Substitutions in a nanobody directed at an Acinetobacter lanii acylphosphatase

The surface of Acinetobacter lanii acylphosphatase covered by this nanobody (VHH) comprised a helix and the strands beside it, with aliphatic side chains lying among polar and charged ones. All structures and binding effects described here were predicted by computation, and none was measured.

Target sequence: MPNRTMKLRIEGRVQGVGFRHWMLKQASKLSLKGYVKNIADGGVEAVISGEDHAIHEMLKKCLIGPLRAKVKNLNPVELRAHNVVFADFQILR

Starting nanobody: QVQLQESGGGLVQAGGSLRLSCAASGNTDDIFYMGWYRQAPGKERELVAGINVNGVPNYADSVKGRFTISRDNAKNTVYLQMNSLKPEDTAVYYCAVKSFGSSSSPLVYRYWGQGTQVTVSS

In silico complex, binder last:
């Protein structure tokens, strides 16, 4: 199955709660590549790339997040015309 | 496949109230977000309020304190209580849901209702 790529904008109490480190651990377990970073409005932006089932499992996990998070909304958008292959999953600044 | 049935729109004077309802039917097991969007003539469709599967609401700044979203999980129905209505709230209001797909389909589906008109007169 070809890899698919999803971009997420995660809204809620999601900064300062260990979200990015938590997501790195989940992505490693699911063999997902991409990145996660905090954004200026208080949310989290992420890109996840991999097999469909791994993407769906990550989306379900992100609805909850780590224990201290309060996720209000995911805004997943599939990226289709993408030629860049991610080598790993990174926390970006 | 998800079908959405909106109700509760109409004409109301400024300061008045309306309650919108949206019932979802069909394949509702994978719905993870339900909400209301609105579109005034000549403007882009914008989020008004949404509520996730855990009951956590989200509101546009322009409606905070005036509108309340709620959900009846047993009926797969979302409600929008709109109080202190202003002429600026005049728009077509659309119910929308987000649902997970399967591995052989889009990863996320979005479904839209047909829209219900809300008109607030002075």
């Amino acid at each position: 199955m070809p890899n698919r790529t999803m971009k997420l904008r995660i809204e809620g109490r999601v900064q300062g709660v260990g979200f990015r480190h938590w997501m790195l651990k989940q992505a490693s377990k699911l063999s997902l590549k991409g990145y996660v970073k905090n954004i200026a409005d208080g949310g989290v932006e992420a890109v996840i790339s991999g097999e469909d089932h791994a993407i769906h499992e990550m989306l379900k996990k992100c609805l909850i997040g780590p224990l201290r998070a309060k996720v209000k909304n995911l805004n997943p958008v599939e990226l289709r015309a993408h030629n860049v292959v991610f080598a790993d999953f990174q926390i970006l600044r | 496949q998800v079908q959405l049935q909106e109700s509760g729109g109409g004409l109301v004077q400024a300061g008045g109230s309306l309650r919108l309802s949206c019932a979802a039917s069909g394949n509702t097991d994978d719905i993870f977000y339900m909400g209301w969007y609105r579109q005034a003539p000549g403007k882009e469709r914008e989020l008004v309020a949404g509520i996730n599967v855990n009951g956590v609401p989200n509101y546009a700044d322009s409606v905070k304190g005036r509108f309340t979203i709620s959900r009846d999980n047993a009926k797969n129905t979302v409600y929008l209580q709109m109080n202190s209505l202003k002429p600026e709230d005049t728009a077509v209001y659309y119910c929308a849901v987000k649902s997970f797909g399967s591995s052989s389909s889009p990863l996320v589906y979005r479904y839209w209702g047909q829209g219900t008109q809300v008109t607030v007169s002075s």

Residues are numbered sequentially along each chain, without an antibody numbering scheme. Initially, the binder's CDR1 met target Leu63 and Asn73, its CDR2 lay along target Lys70 to Lys72, and its CDR3 spanned helix and strands. Each trial made one substitution in the baseline, the best design up to that point.

(1) In the computational screen, Y33H was predicted to weaken binding. Binder Tyr33, in CDR1, had rested against target Asn73, whereas the histidine variant could not be placed reliably on the target. A smaller, more polar ring may have covered this site less well.

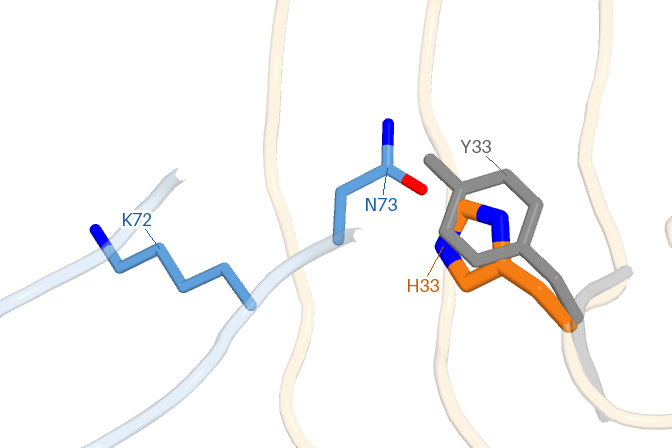
Y33H near target Lys72 and Asn73, with the variant laid onto the earlier pose (old side chain gray, new one orange, target residues blue). Throughout, dashed lines are the polar contacts of just the one model drawn; some don't hold up in repeat predictions, and the text doesn't count them.

(2) L107H gave a binder predicted to bind far more strongly than the baseline. In CDR3, Leu107 had contacted target Arg4, Met6, Asp52, Ile55, His56 and Glu78, with a backbone hydrogen bond to His56. Histidine only grazed Arg4, Met6 and Glu78, but binder Phe100 now reached target Leu74, and the backbone of binder Ser102 bonded to His56. The benefit may therefore have come from the loop settling differently. L107H was carried forward.

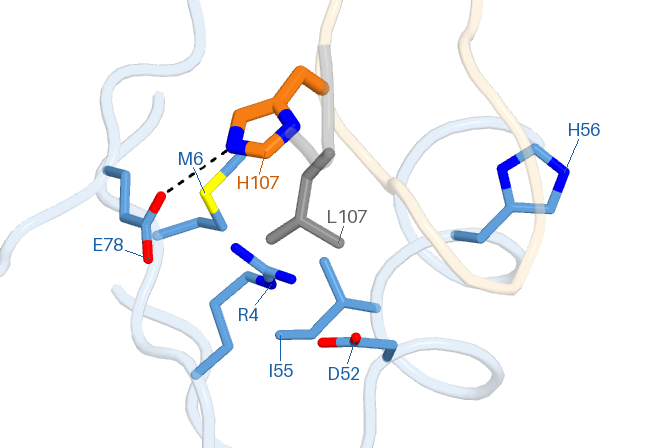
L107H with target Arg4, Met6, Asp52, Ile55, His56 and Glu78.

(3) Against the target, the S102T variant was predicted to perform on par with the baseline. This CDR3 residue bonded to target His56 through its backbone, as either serine or threonine. Contacts gained elsewhere, from binder Asn52 to the target Lys72 backbone and from binder His107 to target Met6, brought no clear advantage, and serine stayed.

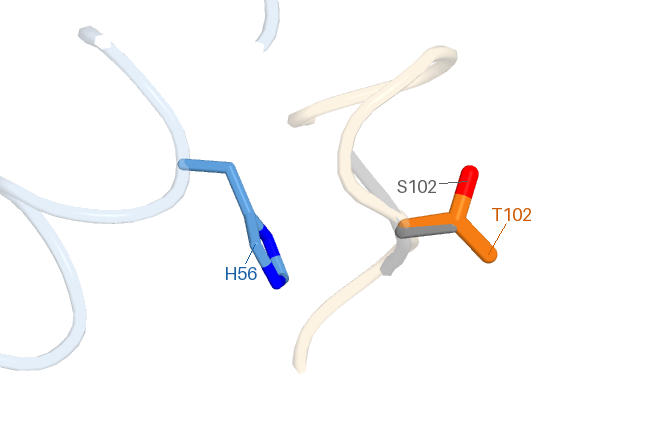
S102T beside target His56.

(4) P106H made the modelled binding much worse. Pro106, in CDR3, had nestled against target Arg4, Asp52, Ile55 and His56, much of the patch first occupied by binder Leu107. With histidine, no dependable complex emerged. Proline's compact ring and restricted backbone may both have suited this recess.

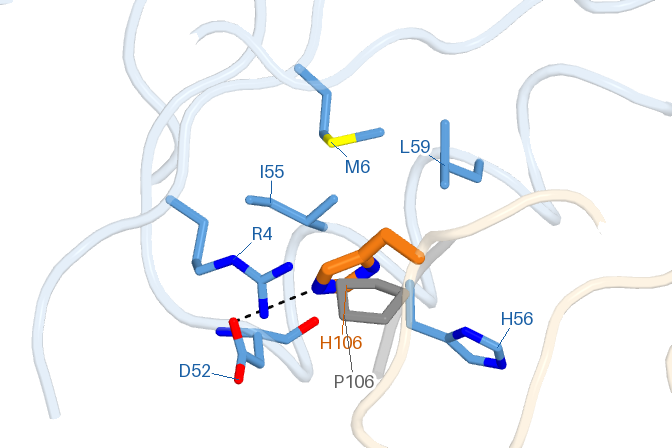
P106H among target Arg4, Met6, Asp52, Ile55, His56 and Leu59.

(5) S102D was expected to weaken the complex greatly. Serine's backbone had bonded to target His56, but the aspartate variant's position on the target was uncertain. Since threonine was tolerated, the likely difficulty was a charged carboxylate where a small, neutral hydroxyl had been.

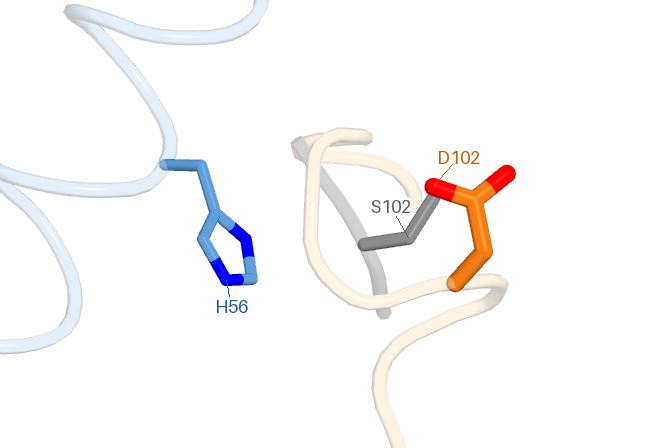
S102D beside target His56.

(6) The S103N variant showed far poorer predicted binding. Ser103, in CDR3, had leaned on target His53, and their backbones shared a hydrogen bond. Asparagine left the binding mode unresolved. It could in principle make the same backbone bond, so the contacts did not explain the loss.

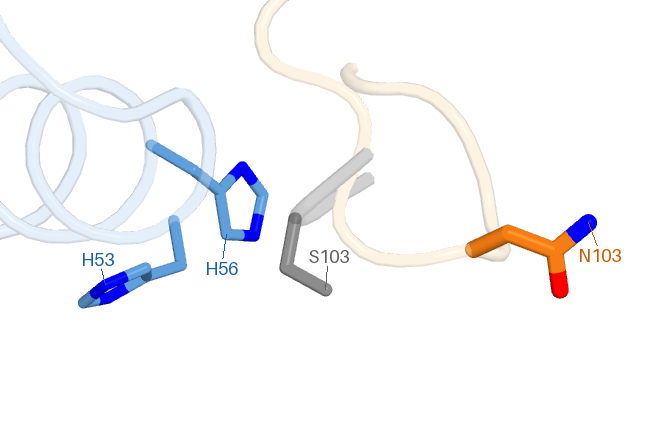
S103N near target His53 and His56, with the variant laid onto the earlier pose.

(7) Y33T was predicted to weaken binding severely. The contact between binder Tyr33 and target Asn73 gave way to a model with no trustworthy placement. Like histidine, threonine offered less nonpolar surface than tyrosine, and it may also have been too short to reach.

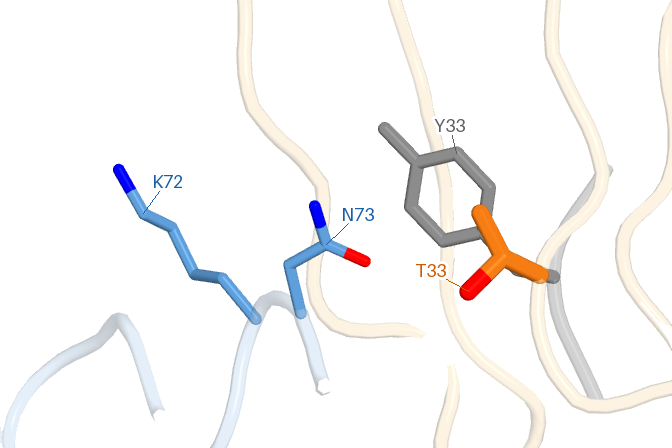
Y33T near target Lys72 and Asn73.

(8) With F100L, the binder was expected to bind far more weakly than the baseline. Phe100, in CDR3, had lain against target Leu59, Lys60, Leu63 and Leu74, a largely hydrophobic patch between helix and strand. Leucine yielded no convincing complex, suggesting that hydrophobicity was insufficient without the broad, flat ring.

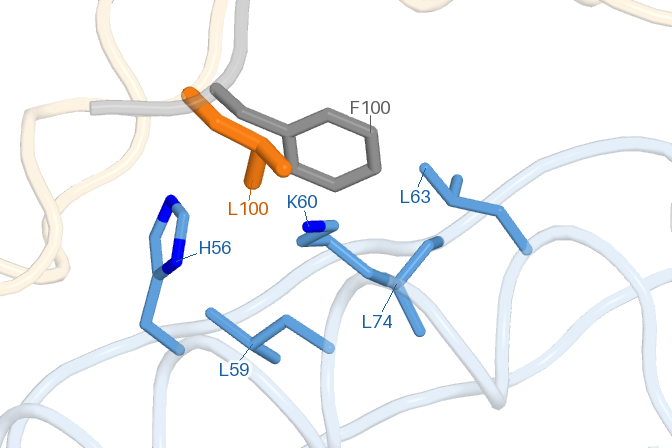
F100L with target His56, Leu59, Lys60, Leu63 and Leu74.

(9) The P106I variant performed far worse than the baseline in the predictions. Proline had fitted against target Arg4, Asp52, Ile55 and His56, while the isoleucine variant could not be positioned with confidence. A nonpolar replacement thus fared poorly too, pointing to proline's shape or its hold on the loop.

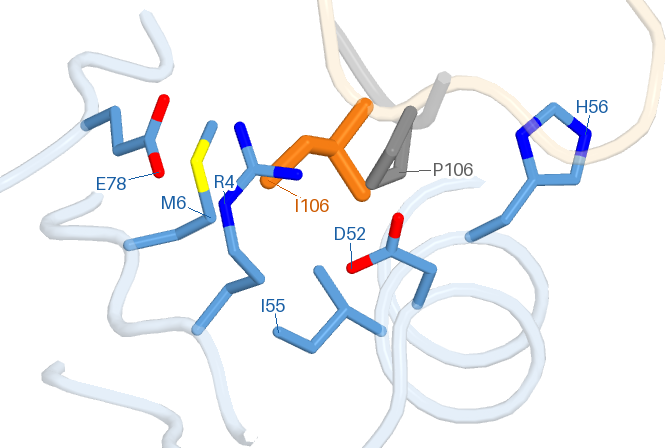
P106I among target Arg4, Met6, Asp52, Ile55, His56 and Glu78.

(10) F100W made the computed binding much worse. Tryptophan preserved aromatic character, yet no reliable arrangement replaced phenylalanine's contacts with target Leu59, Lys60, Leu63 and Leu74. Together with the leucine result, this suggested a site closely matched to phenylalanine in size and shape.

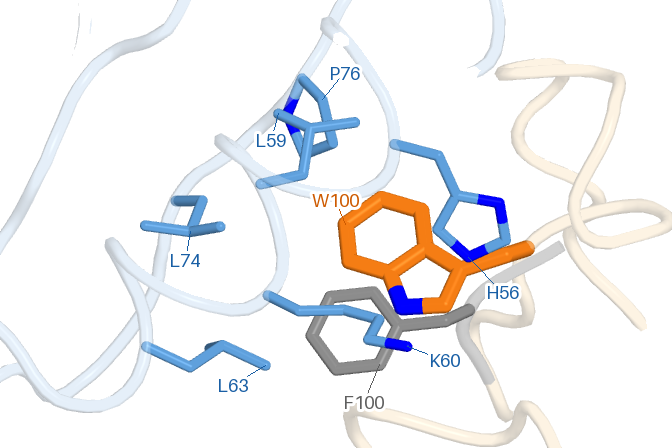
F100W with target His56, Leu59, Lys60, Leu63, Leu74 and Pro76.

(11) N52T was expected to strengthen the complex. In CDR2, Asn52 had hydrogen-bonded to the backbone of target Val71. Threonine instead pressed against target Leu63 and Lys72, while binder Val56 lost touch with target Lys70. Its methyl group may have suited the leucine and the lysine's aliphatic stem well enough to outweigh these losses. N52T joined L107H in the baseline.

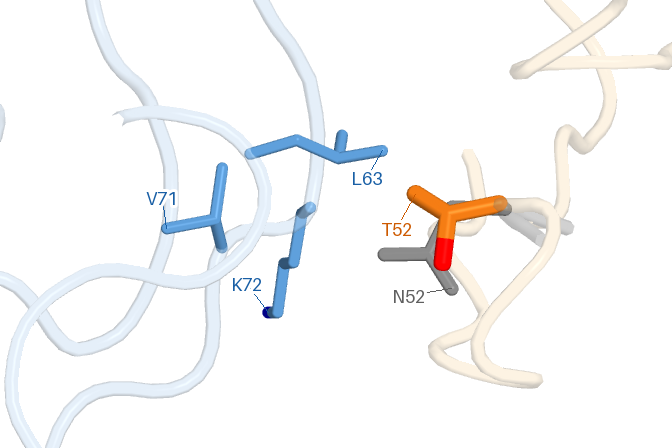
N52T with target Leu63, Val71 and Lys72.

(12) The S104D variant showed poorer predicted binding. This CDR3 position only brushed target Arg4 and Asp52, both before and after the substitution. The contacts offered no explanation, although repulsion between the new carboxylate and Asp52 was plausible.

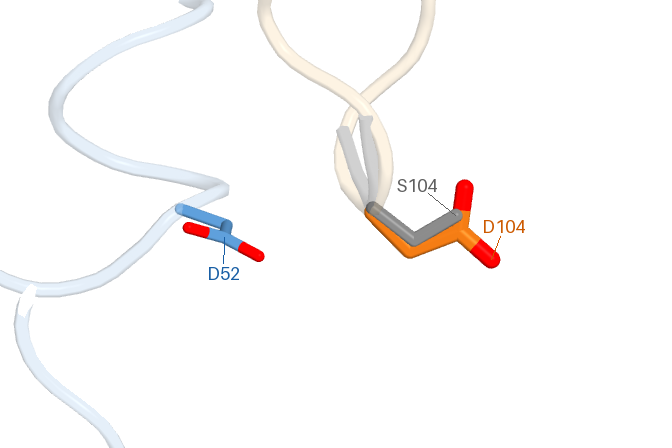
S104D near target Asp52.

(13) In the screen, S103R was predicted to leave binding essentially unchanged. Arginine retained serine's contact and backbone bond with target His53, and added contact with His56 and a salt bridge to Glu57. Exposed ion pairs often barely repay the cost of displacing water, which may have applied here. The result also argued against size alone as the problem with asparagine. Ser103 was retained.

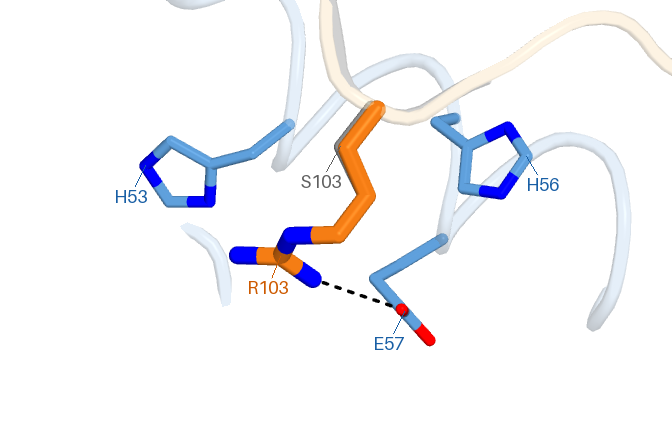
S103R with target His53, His56 and Glu57.

(14) Y33L produced a binder predicted to bind more strongly than the baseline. Leucine lay against target Asn73 just as tyrosine had, so the contacts did not account for the gain. Set beside histidine and threonine, which were tried on earlier baselines, it suggested a preference for ample nonpolar surface, with no need for a ring. Y33L was carried forward.

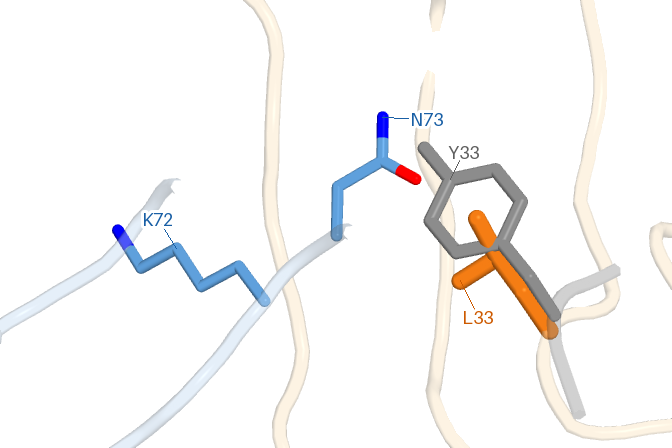
Y33L near target Lys72 and Asn73.

(15) The N58D variant was predicted to perform about as well as the baseline. In CDR2, aspartate kept asparagine's contact with target Lys72 and added a salt bridge to it. As with S103R, a new ion pair brought no evident benefit, perhaps because water competed for the charges. Asn58 remained.

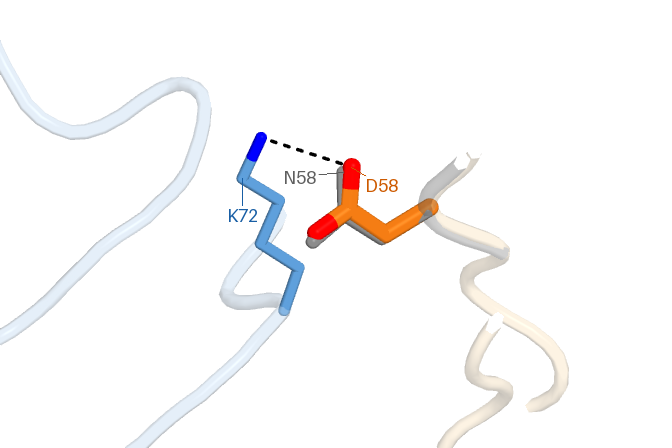
N58D beside target Lys72.

(16) S104T made no appreciable difference to modelled binding. Like serine, threonine only skimmed target Arg4 and Asp52. This peripheral position apparently accepted a slightly larger neutral residue more readily than an acidic one, and serine was kept.

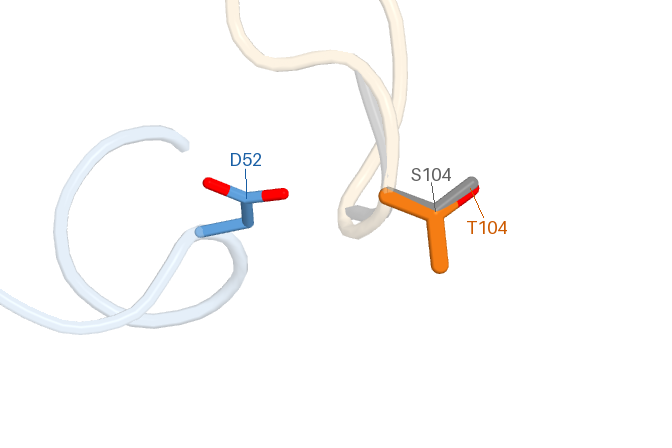
S104T near target Asp52.

(17) P106T was expected to weaken the complex substantially. Where proline had engaged target Arg4, Asp52, Ile55 and His56, threonine made only glancing contact with Arg4. The backbone bonds from binder Ser102 to target His56 and from binder Ser103 to target His53 disappeared, as did binder Leu33's contact with target Asn73. Such widespread losses suggested that proline organized the loop and helped seat the whole nanobody.

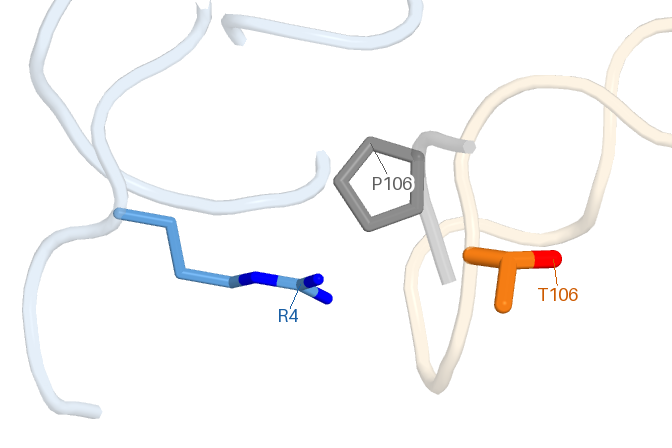
P106T near target Arg4, with the old binder laid onto the new pose.

The best design overall was Y33L/N52T/L107H. It was predicted to bind far better than the starting nanobody, and its interface was modelled with confidence.

Final nanobody: QVQLQESGGGLVQAGGSLRLSCAASGNTDDIFLMGWYRQAPGKERELVAGITVNGVPNYADSVKGRFTISRDNAKNTVYLQMNSLKPEDTAVYYCAVKSFGSSSSPHVYRYWGQGTQVTVSS

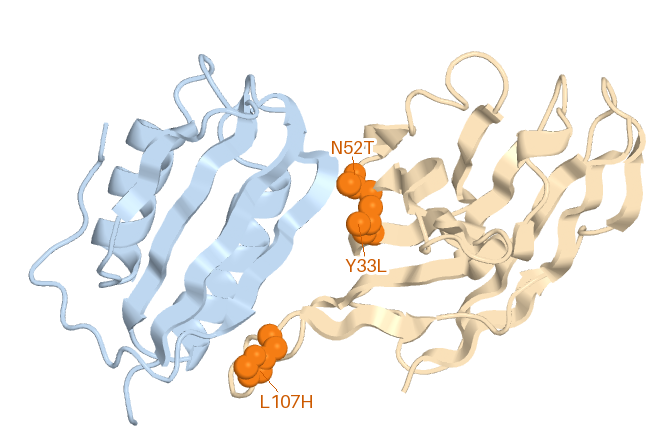
The final complex, with the target pale blue, the binder pale orange and the side chains that differ from the start as orange spheres.

Taken together, the predictions favored a closely fitted CDR3. Binder position 100 needed phenylalanine against target Leu59, Lys60, Leu63 and Leu74, and position 106 needed proline against target Arg4, Asp52, Ile55 and His56. Between them, the backbone at 102 and 103 bonded to target His56 and His53, with serine or threonine accepted at 102 and serine or arginine at 103. Histidine was preferred to leucine at 107, where in the final model it hydrogen-bonded to target Arg4 and touched Glu78.

Along the target's strand, the predictions favored modestly sized side chains with nonpolar surface: leucine at binder position 33 against Asn73, and threonine at 52 against Lys72. Binder Lys98, bonded to target Asn73, Asn75 and the Leu74 backbone, also contributed contacts, as did binder Phe32, Val56 and Val108, but none of these was varied. Added salt bridges offered no predicted gain. The changes to avoid were any tested replacement of binder Phe100 or Pro106, aspartate at 102 or 104, asparagine at 103, and histidine or threonine at 33.